Designing a minibinder against a G domain-containing protein

The target is a G domain-containing protein from Leotiomycetes incertae sedis.

Target sequence: MSSIVAKIVSSVFGAPRHTKIAILGLDGAGGLDLLKRVCDTAIEQHTDKTRATAYTGTNHTLKFDFVVAEVGGNATAEYHRWTAQQFCDADAFIWVVDSTDTDRLMESQWEMKICRQGRRLMYGLVQPAVRSEAPWLVLIDFKRNPLSIAHATEQAELVTVDGRHDLDWTFRAVSITTAEGLEEAMIWLHKKLKRRGLREIGQDPFAGRLKKFRLRDASFAK

Starting binder: MTPEEFMKEMLKEAAKVEKSGDSKVGFEIRDKFLDLASLMGNPELGKATKKVFRKLFKKLYKRMMQ

The predicted pose of the binder on its target:
Amino acid sequence: MSSIVAKIVSSVFGAPRHTKIAILGLDGAGGLDLLKRVCDTAIEQHTDKTRATAYTGTNHTLKFDFVVAEVGGNATAEYHRWTAQQFCDADAFIWVVDSTDTDRLMESQWEMKICRQGRRLMYGLVQPAVRSEAPWLVLIDFKRNPLSIAHATEQAELVTVDGRHDLDWTFRAVSITTAEGLEEAMIWLHKKLKRRGLREIGQDPFAGRLKKFRLRDASFAK
Amino acid sequence: MTPEEFMKEMLKEAAKVEKSGDSKVGFEIRDKFLDLASLMGNPELGKATKKVFRKLFKKLYKRMMQ
């Protein structure tokens, strides 16, 4: 609420556009923990009557509006439709893979494919496909245990073998727990999206802002 | 369909997938039973389906690694 004048100016001249980034993964994969690292605002929780939950936060340096949703929760059609409505229009996707949960690596790959392509649901409901041009950044989260990175990466990369979804995939090993690799991943995504925006819009007023980007620290210590 | 009939058919189909080793078919079948559990309004059947298929995919994953 800091300024009514700022709100009036934004509504008349247009607010600076933020890029919508969806952070997705299986339940328990750590998408909310990633949001805590990368956003510079308070995190807001949004819950549907089906108990589907999404979280939102912003990073003002990157101009990213994040939404976090978990896929693989309760199986109702209404749950899946509501969840997909939170992310289907995102400009880019981050998929978090918990590399230490080897029992679910195949499930993670499957759900990632379904989220990208969409599906028909019961009762005539639809989980829509995401934007076909949106880049996907797959984060192989090794936490404090790097032993399964290579195998989890190979399993996740099988999503590209179908040939329909290999465009704009990037796979990076990171530790959400220690922050290893996260800054580089966010800078890469920001640069990827700016190049597309420059071609579509014709200018980029934010060329220097990445020098100020910092990960949030304190929540990891616990 | 009763919850008992659901479980019997779901386990039967999971066993077929385990025998064939076809994980893609396995995920498609899992999703069909998840949709059916939703239609029946029975979230416990959905949870059971997820548990059965997670164990199945763990077995198939281990075979692929061997």

Every structure and binding outcome here is a computer model's prediction, not a measurement.

(1) We begin with M64Y, on the binder's third helix, which is predicted to diminish binding. Met64 only grazes the target's Gln155, and with tyrosine there the binder cannot be placed reliably. The rigid ring may fit poorly, though so faint a contact explains little. The starting design remains the running best.

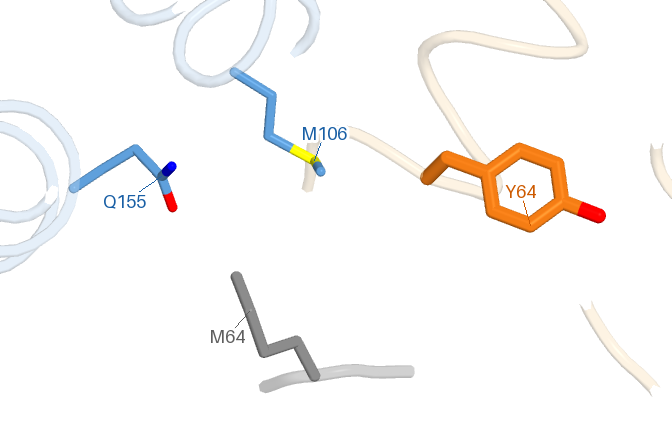
M64Y is overlaid on the earlier pose near target Met106 and Gln155, with the old side chain gray, the new one orange and target residues blue. Only one of the repeated predictions is pictured each time, with dashes for its possible hydrogen bonds; the description keeps to bonds found in a majority of the models.

(2) S38D, on the second helix, is predicted to boost binding. Ser38 rests against the target's Thr76. Aspartate keeps that contact and adds a hydrogen bond to the backbone of target Ala77, a plausible source of the gain, since carboxylates are good acceptors for backbone amides. Meanwhile, the salt bridge to target Arg119 passes from binder Asp31 to Asp35. We carry S38D forward.

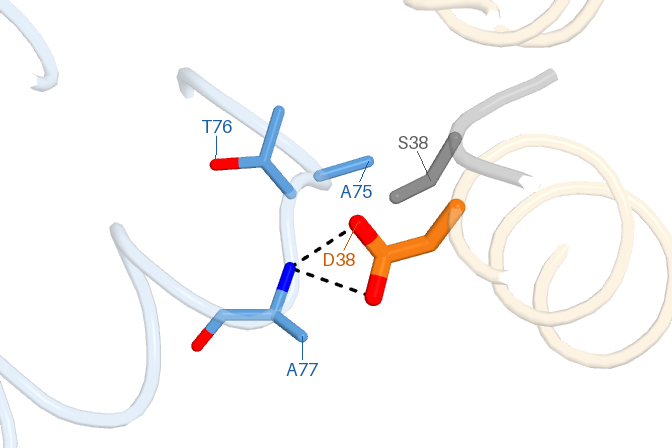
S38D is shown beside target Ala75, Thr76 and Ala77.

(3) With D31I, predicted affinity is far lower. Binder Asp31 sits near the like charge of target Glu111, but it also hydrogen-bonds to target Trp110. Isoleucine can make no such bond, and no dependable complex emerges. The polar contact seems to be worth more than relief from repulsion, so Asp31 stays.

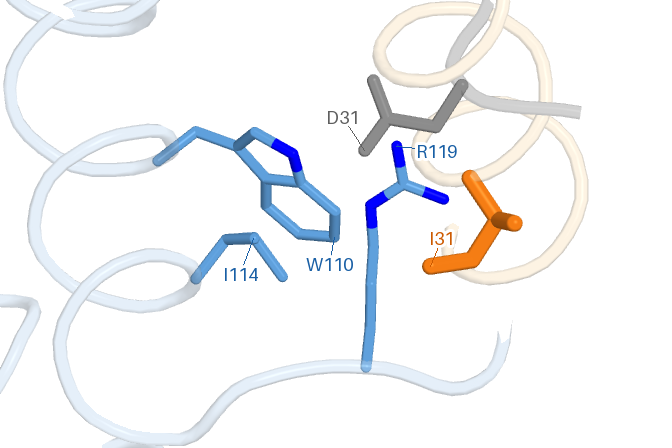
D31I is overlaid on the earlier pose with target Trp110, Ile114 and Arg119.

(4) One helical turn along, D35L is predicted to diminish binding sharply. Binder Asp35 pairs with target Arg119 and lies against target Met122; the leucine candidate has no convincing placement. Leucine might suit a methionine neighbor, but it cannot complement arginine's charge, which may be the trouble. We keep aspartate.

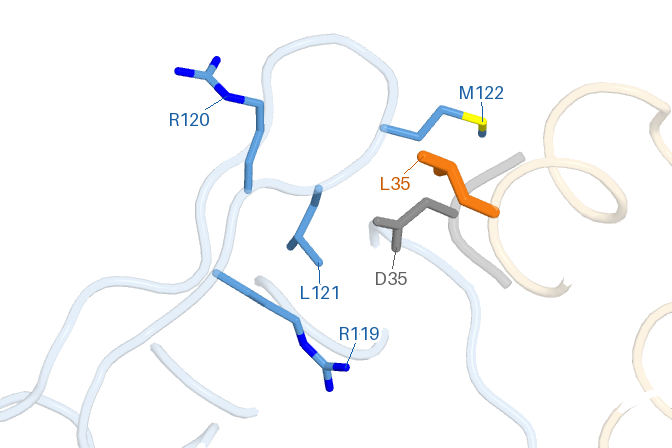
D35L appears with target Arg119, Arg120, Leu121 and Met122.

(5) K50N leaves predicted affinity about the same. Lysine and asparagine both hydrogen-bond to the backbone of target Gly73, suggesting that a donor is enough here, charged or not. Binder Lys24 also settles against target Trp110, with no evident benefit. The running best retains Lys50.

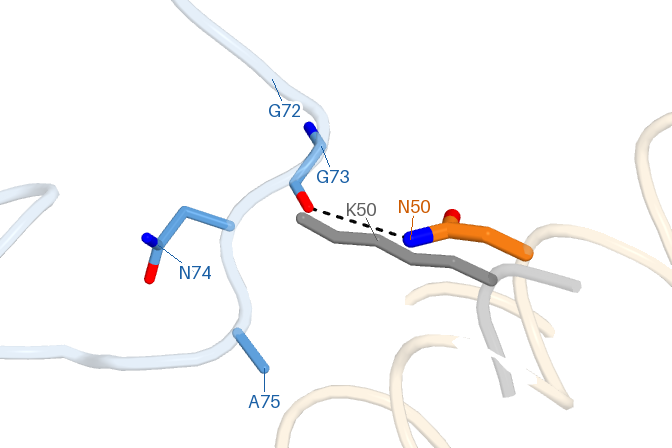
K50N is shown by the target loop from Gly72 to Ala75.

(6) The charge reversal K24E gives higher predicted affinity. In the running best, Lys24 only brushes the target's Trp110, Lys113 and Asp162, whereas glutamate lies against Trp110. Closer packing and the removal of a positive charge near Lys113 may both help. Binder Asp35 loses its salt bridge to target Arg119, and binder Leu39 its contact with target Tyr123, yet this candidate becomes the running best.

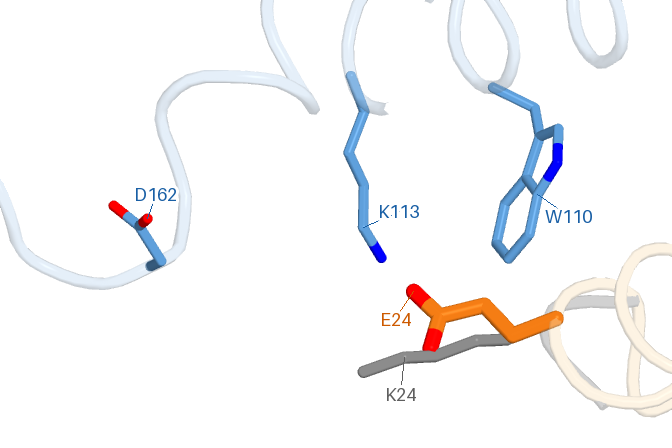
K24E appears among target Trp110, Lys113 and Asp162.

(7) On the third helix, R54Y is predicted to diminish binding greatly. Binder Arg54 leans on target Arg104, despite their shared charge, and forms a salt bridge with target Glu107. With tyrosine, the binder's position becomes uncertain. The attraction to Glu107 probably outweighs the neighboring repulsion, and we drop the swap.

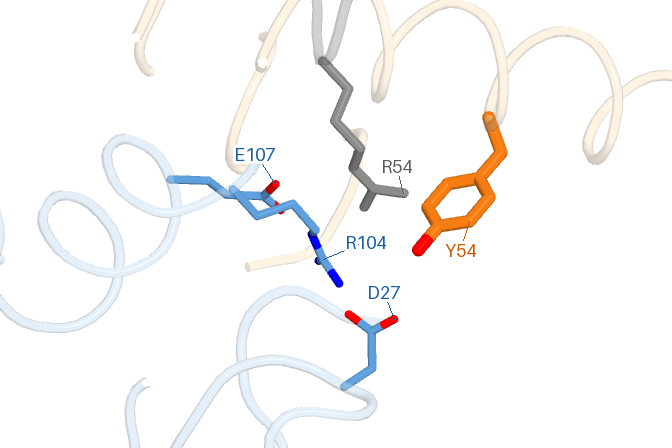
R54Y is overlaid on the earlier pose near target Asp27, Arg104 and Glu107.

(8) For S23L, predicted affinity is much lower. Ser23 hardly reaches target Met106, while leucine packs against it, and binder Leu39 regains target Tyr123. These added contacts do not explain the loss, a reminder that touching more of the target is no guarantee of improvement. Serine stays.

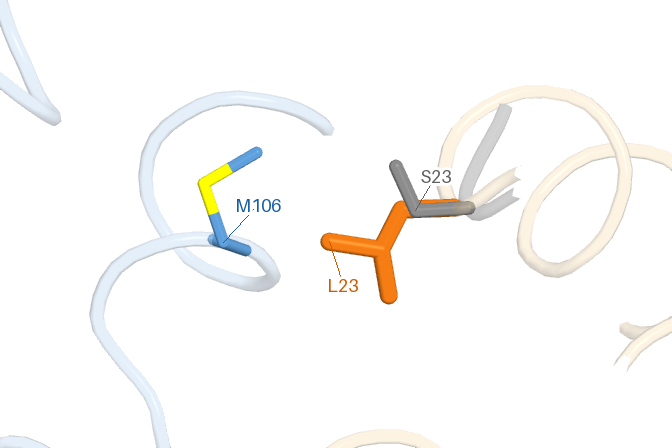
S23L is shown next to target Met106.

(9) F27W enlarges an aromatic side chain and is predicted to diminish binding substantially. Both rings contact the target's Met106, Glu107 and Trp110, but in this candidate binder Glu24 no longer rests on Trp110. The larger ring may disturb a snug fit. The running best keeps Phe27.

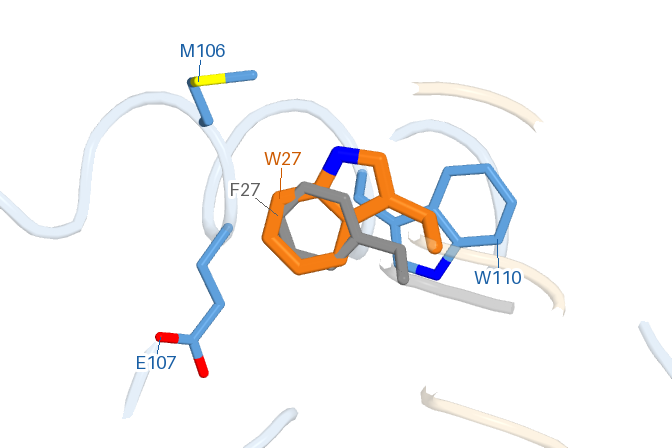
F27W faces target Met106, Glu107 and Trp110.

(10) Returning to binder position 31, D31P makes predicted affinity far lower. Proline cannot reproduce aspartate's hydrogen bond to target Trp110, and no trustworthy bound arrangement appears. That missing bond could account for both this result and the isoleucine one, while proline may also distort the second helix. We discard it.

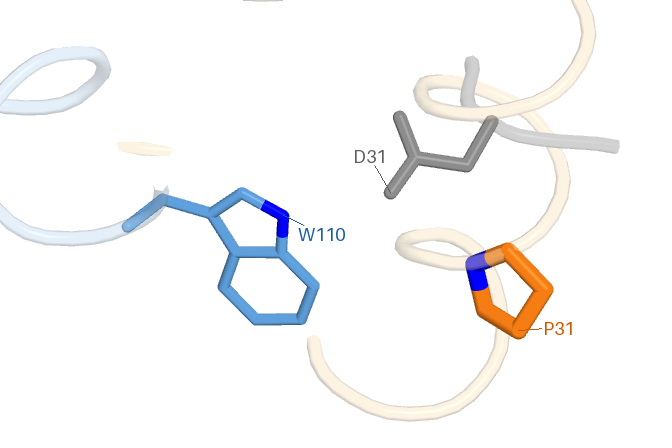
D31P is overlaid on the earlier pose beside target Trp110.

(11) The next candidate, K58L, is predicted to diminish binding severely. Binder Lys58 lies along target Asp103 and forms a salt bridge with it; with leucine, the complex is poorly defined. A purely hydrocarbon side chain is probably a bad neighbor for this acidic loop residue. Lysine remains.

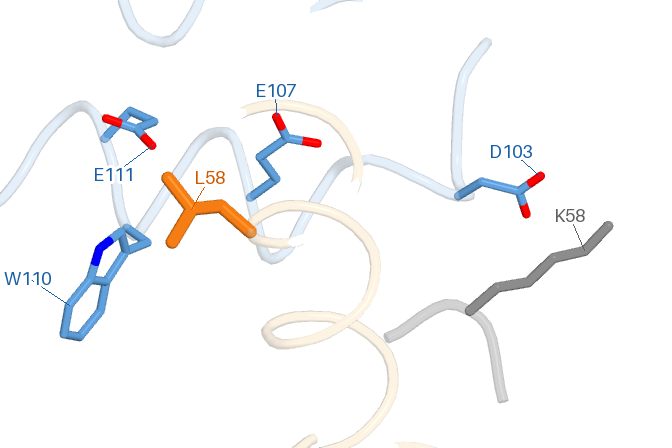
K58L is overlaid on the earlier pose with target Asp103, Glu107, Trp110 and Glu111.

(12) With E24Y, predicted binding is essentially unchanged. Tyrosine keeps the contact with target Trp110, reaches target Met106 and hydrogen-bonds to target Gln109. Binder Ser23 also meets Met106, while binder Tyr61 leaves it for target Thr102 and Asp103, and binder Lys58 loses its salt bridge. The gains and losses may cancel. Position 24 apparently needs no negative charge, but the running best keeps glutamate.

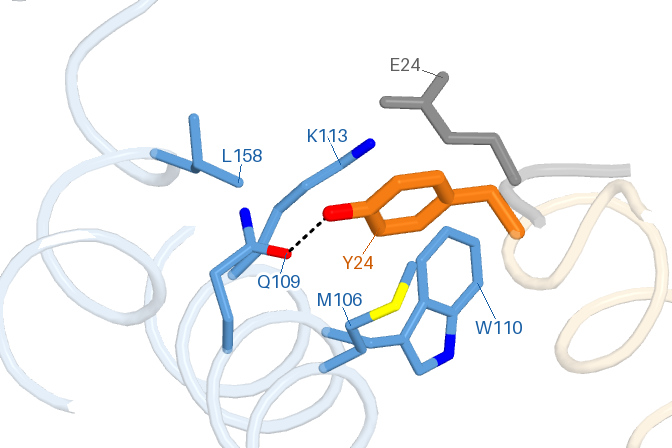
E24Y is shown with target Met106, Gln109, Trp110 and Lys113.

(13) Another charge reversal, D38K, yields much lower predicted affinity. In the running best, Asp38 touches the target's Thr76 and Tyr123 and hydrogen-bonds to both Tyr123 and the Ala77 backbone. Lysine retains only the Thr76 contact, probably because its charged amine cannot accept hydrogen bonds. Binder Asp31 recovers its salt bridge to target Arg119, evidently without making up the difference. Asp38 stays.

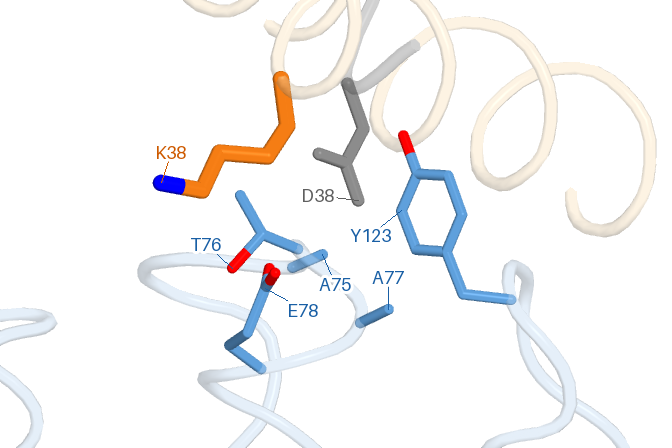
D38K appears near target Thr76, Ala77, Glu78 and Tyr123.

(14) F27V trades a ring for a short side chain and is predicted to diminish binding steeply. Phe27 spans the target's Met106, Glu107 and Trp110, whereas the valine candidate finds no reliable docking position. Valine is likely too small to cover that surface. Together with the tryptophan result, this suggests a narrow size preference, and we keep phenylalanine.

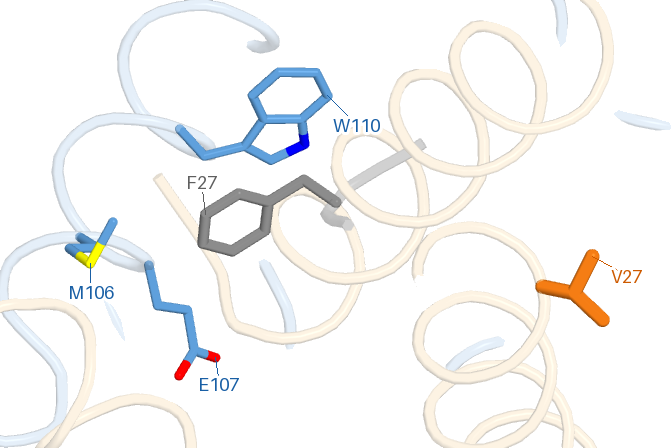
F27V is overlaid on the earlier pose against target Met106, Glu107 and Trp110.

(15) P43E, early in the third helix, is predicted to boost binding. Neither proline nor glutamate makes a lasting contact with the target, although binder Tyr61 now reaches target Leu105. The contacts offer no direct explanation; a change in how the helix sits, or a longer-range charge effect, is possible. P43E joins S38D and K24E in the running best.

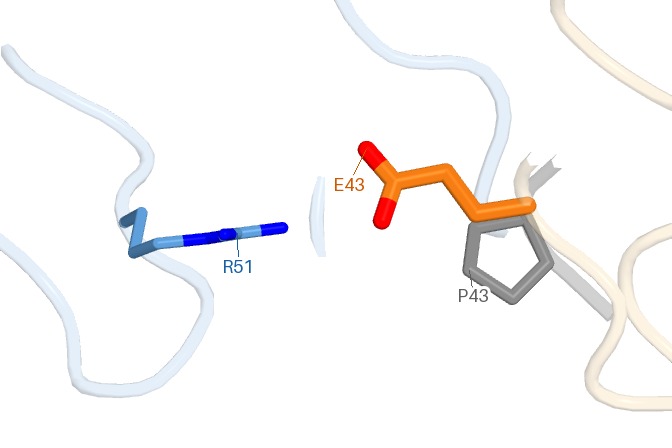
P43E is shown with target Arg51.

(16) With D38G, predicted affinity is far lower. Glycine only skims target Thr76 and gives up aspartate's hydrogen bonds to target Ala77 and Tyr123. Elsewhere, binder Leu39 shifts from target Met122 to Tyr123, and binder Tyr61 from target Leu105 to His151. As with lysine, the lost bonds are the likely cause, and glycine may loosen the helix too. We set it aside.

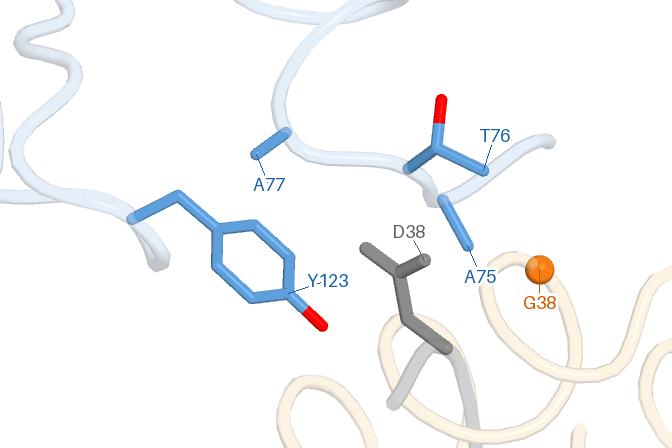
D38G appears beside target Ala75, Thr76, Ala77 and Tyr123.

(17) R54Y comes up again, now alongside P43E, and is predicted to diminish binding, though less severely than before. This time tyrosine settles against the target's Asp103 and Arg104, hydrogen-bonding to the former, and binder Tyr61 picks up target Thr102. These contacts seem not to replace arginine's salt bridge to target Glu107, so Arg54 stays.

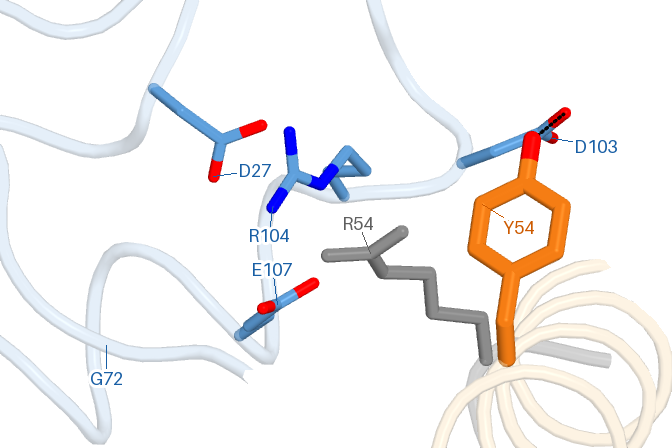
R54Y is shown among target Asp103, Arg104 and Glu107.

(18) K58Y holds predicted affinity roughly level. Tyrosine gives up the salt bridge to target Asp103 but packs against both that residue and target Thr102. The bridge therefore looks replaceable: tyrosine's reach and polar tip may offer what leucine cannot. The running best keeps Lys58.

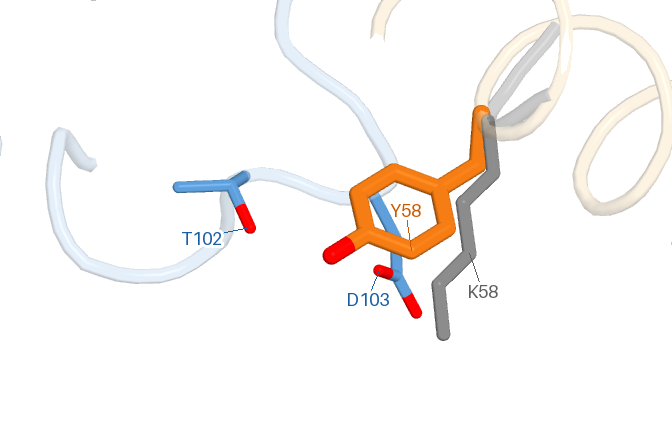
K58Y appears next to target Thr102 and Asp103.

The best design overall carries K24E, S38D and P43E. Its predicted affinity is far higher than the starting binder's, and its interface is modelled with confidence.

Final binder: MTPEEFMKEMLKEAAKVEKSGDSEVGFEIRDKFLDLADLMGNEELGKATKKVFRKLFKKLYKRMMQ

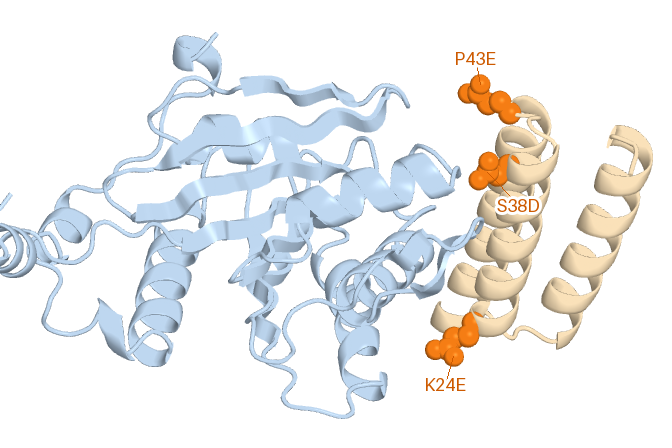
The final complex has the target in pale blue and the binder in pale orange, with the K24E, S38D and P43E side chains as orange spheres.

So what does this target want? On the binder's second helix, the predictions favor phenylalanine at 27 against target Met106, Glu107 and Trp110, and aspartates at 31 and 35 near target Trp110, Arg119 and Met122. At 38 they favor aspartate again, hydrogen-bonding to target Ala77 and Tyr123. At 24, glutamate or tyrosine does better than lysine, and in the final complex Glu24 pairs with target Lys113. Binder Arg30 bridges target Glu107 and Glu111, though no swap tests it.

On the third helix, the predictions favor glutamate over proline at 43, a hydrogen-bond donor at 50 for target Gly73, arginine at 54 for target Glu107, and a long, polar-tipped side chain at 58 for target Asp103. They argue against leucine at 23, tyrosine at 64, resizing the side chain at 27, lysine or glycine at 38, and trading the polar residues at 31, 35 or 58 for purely hydrophobic ones.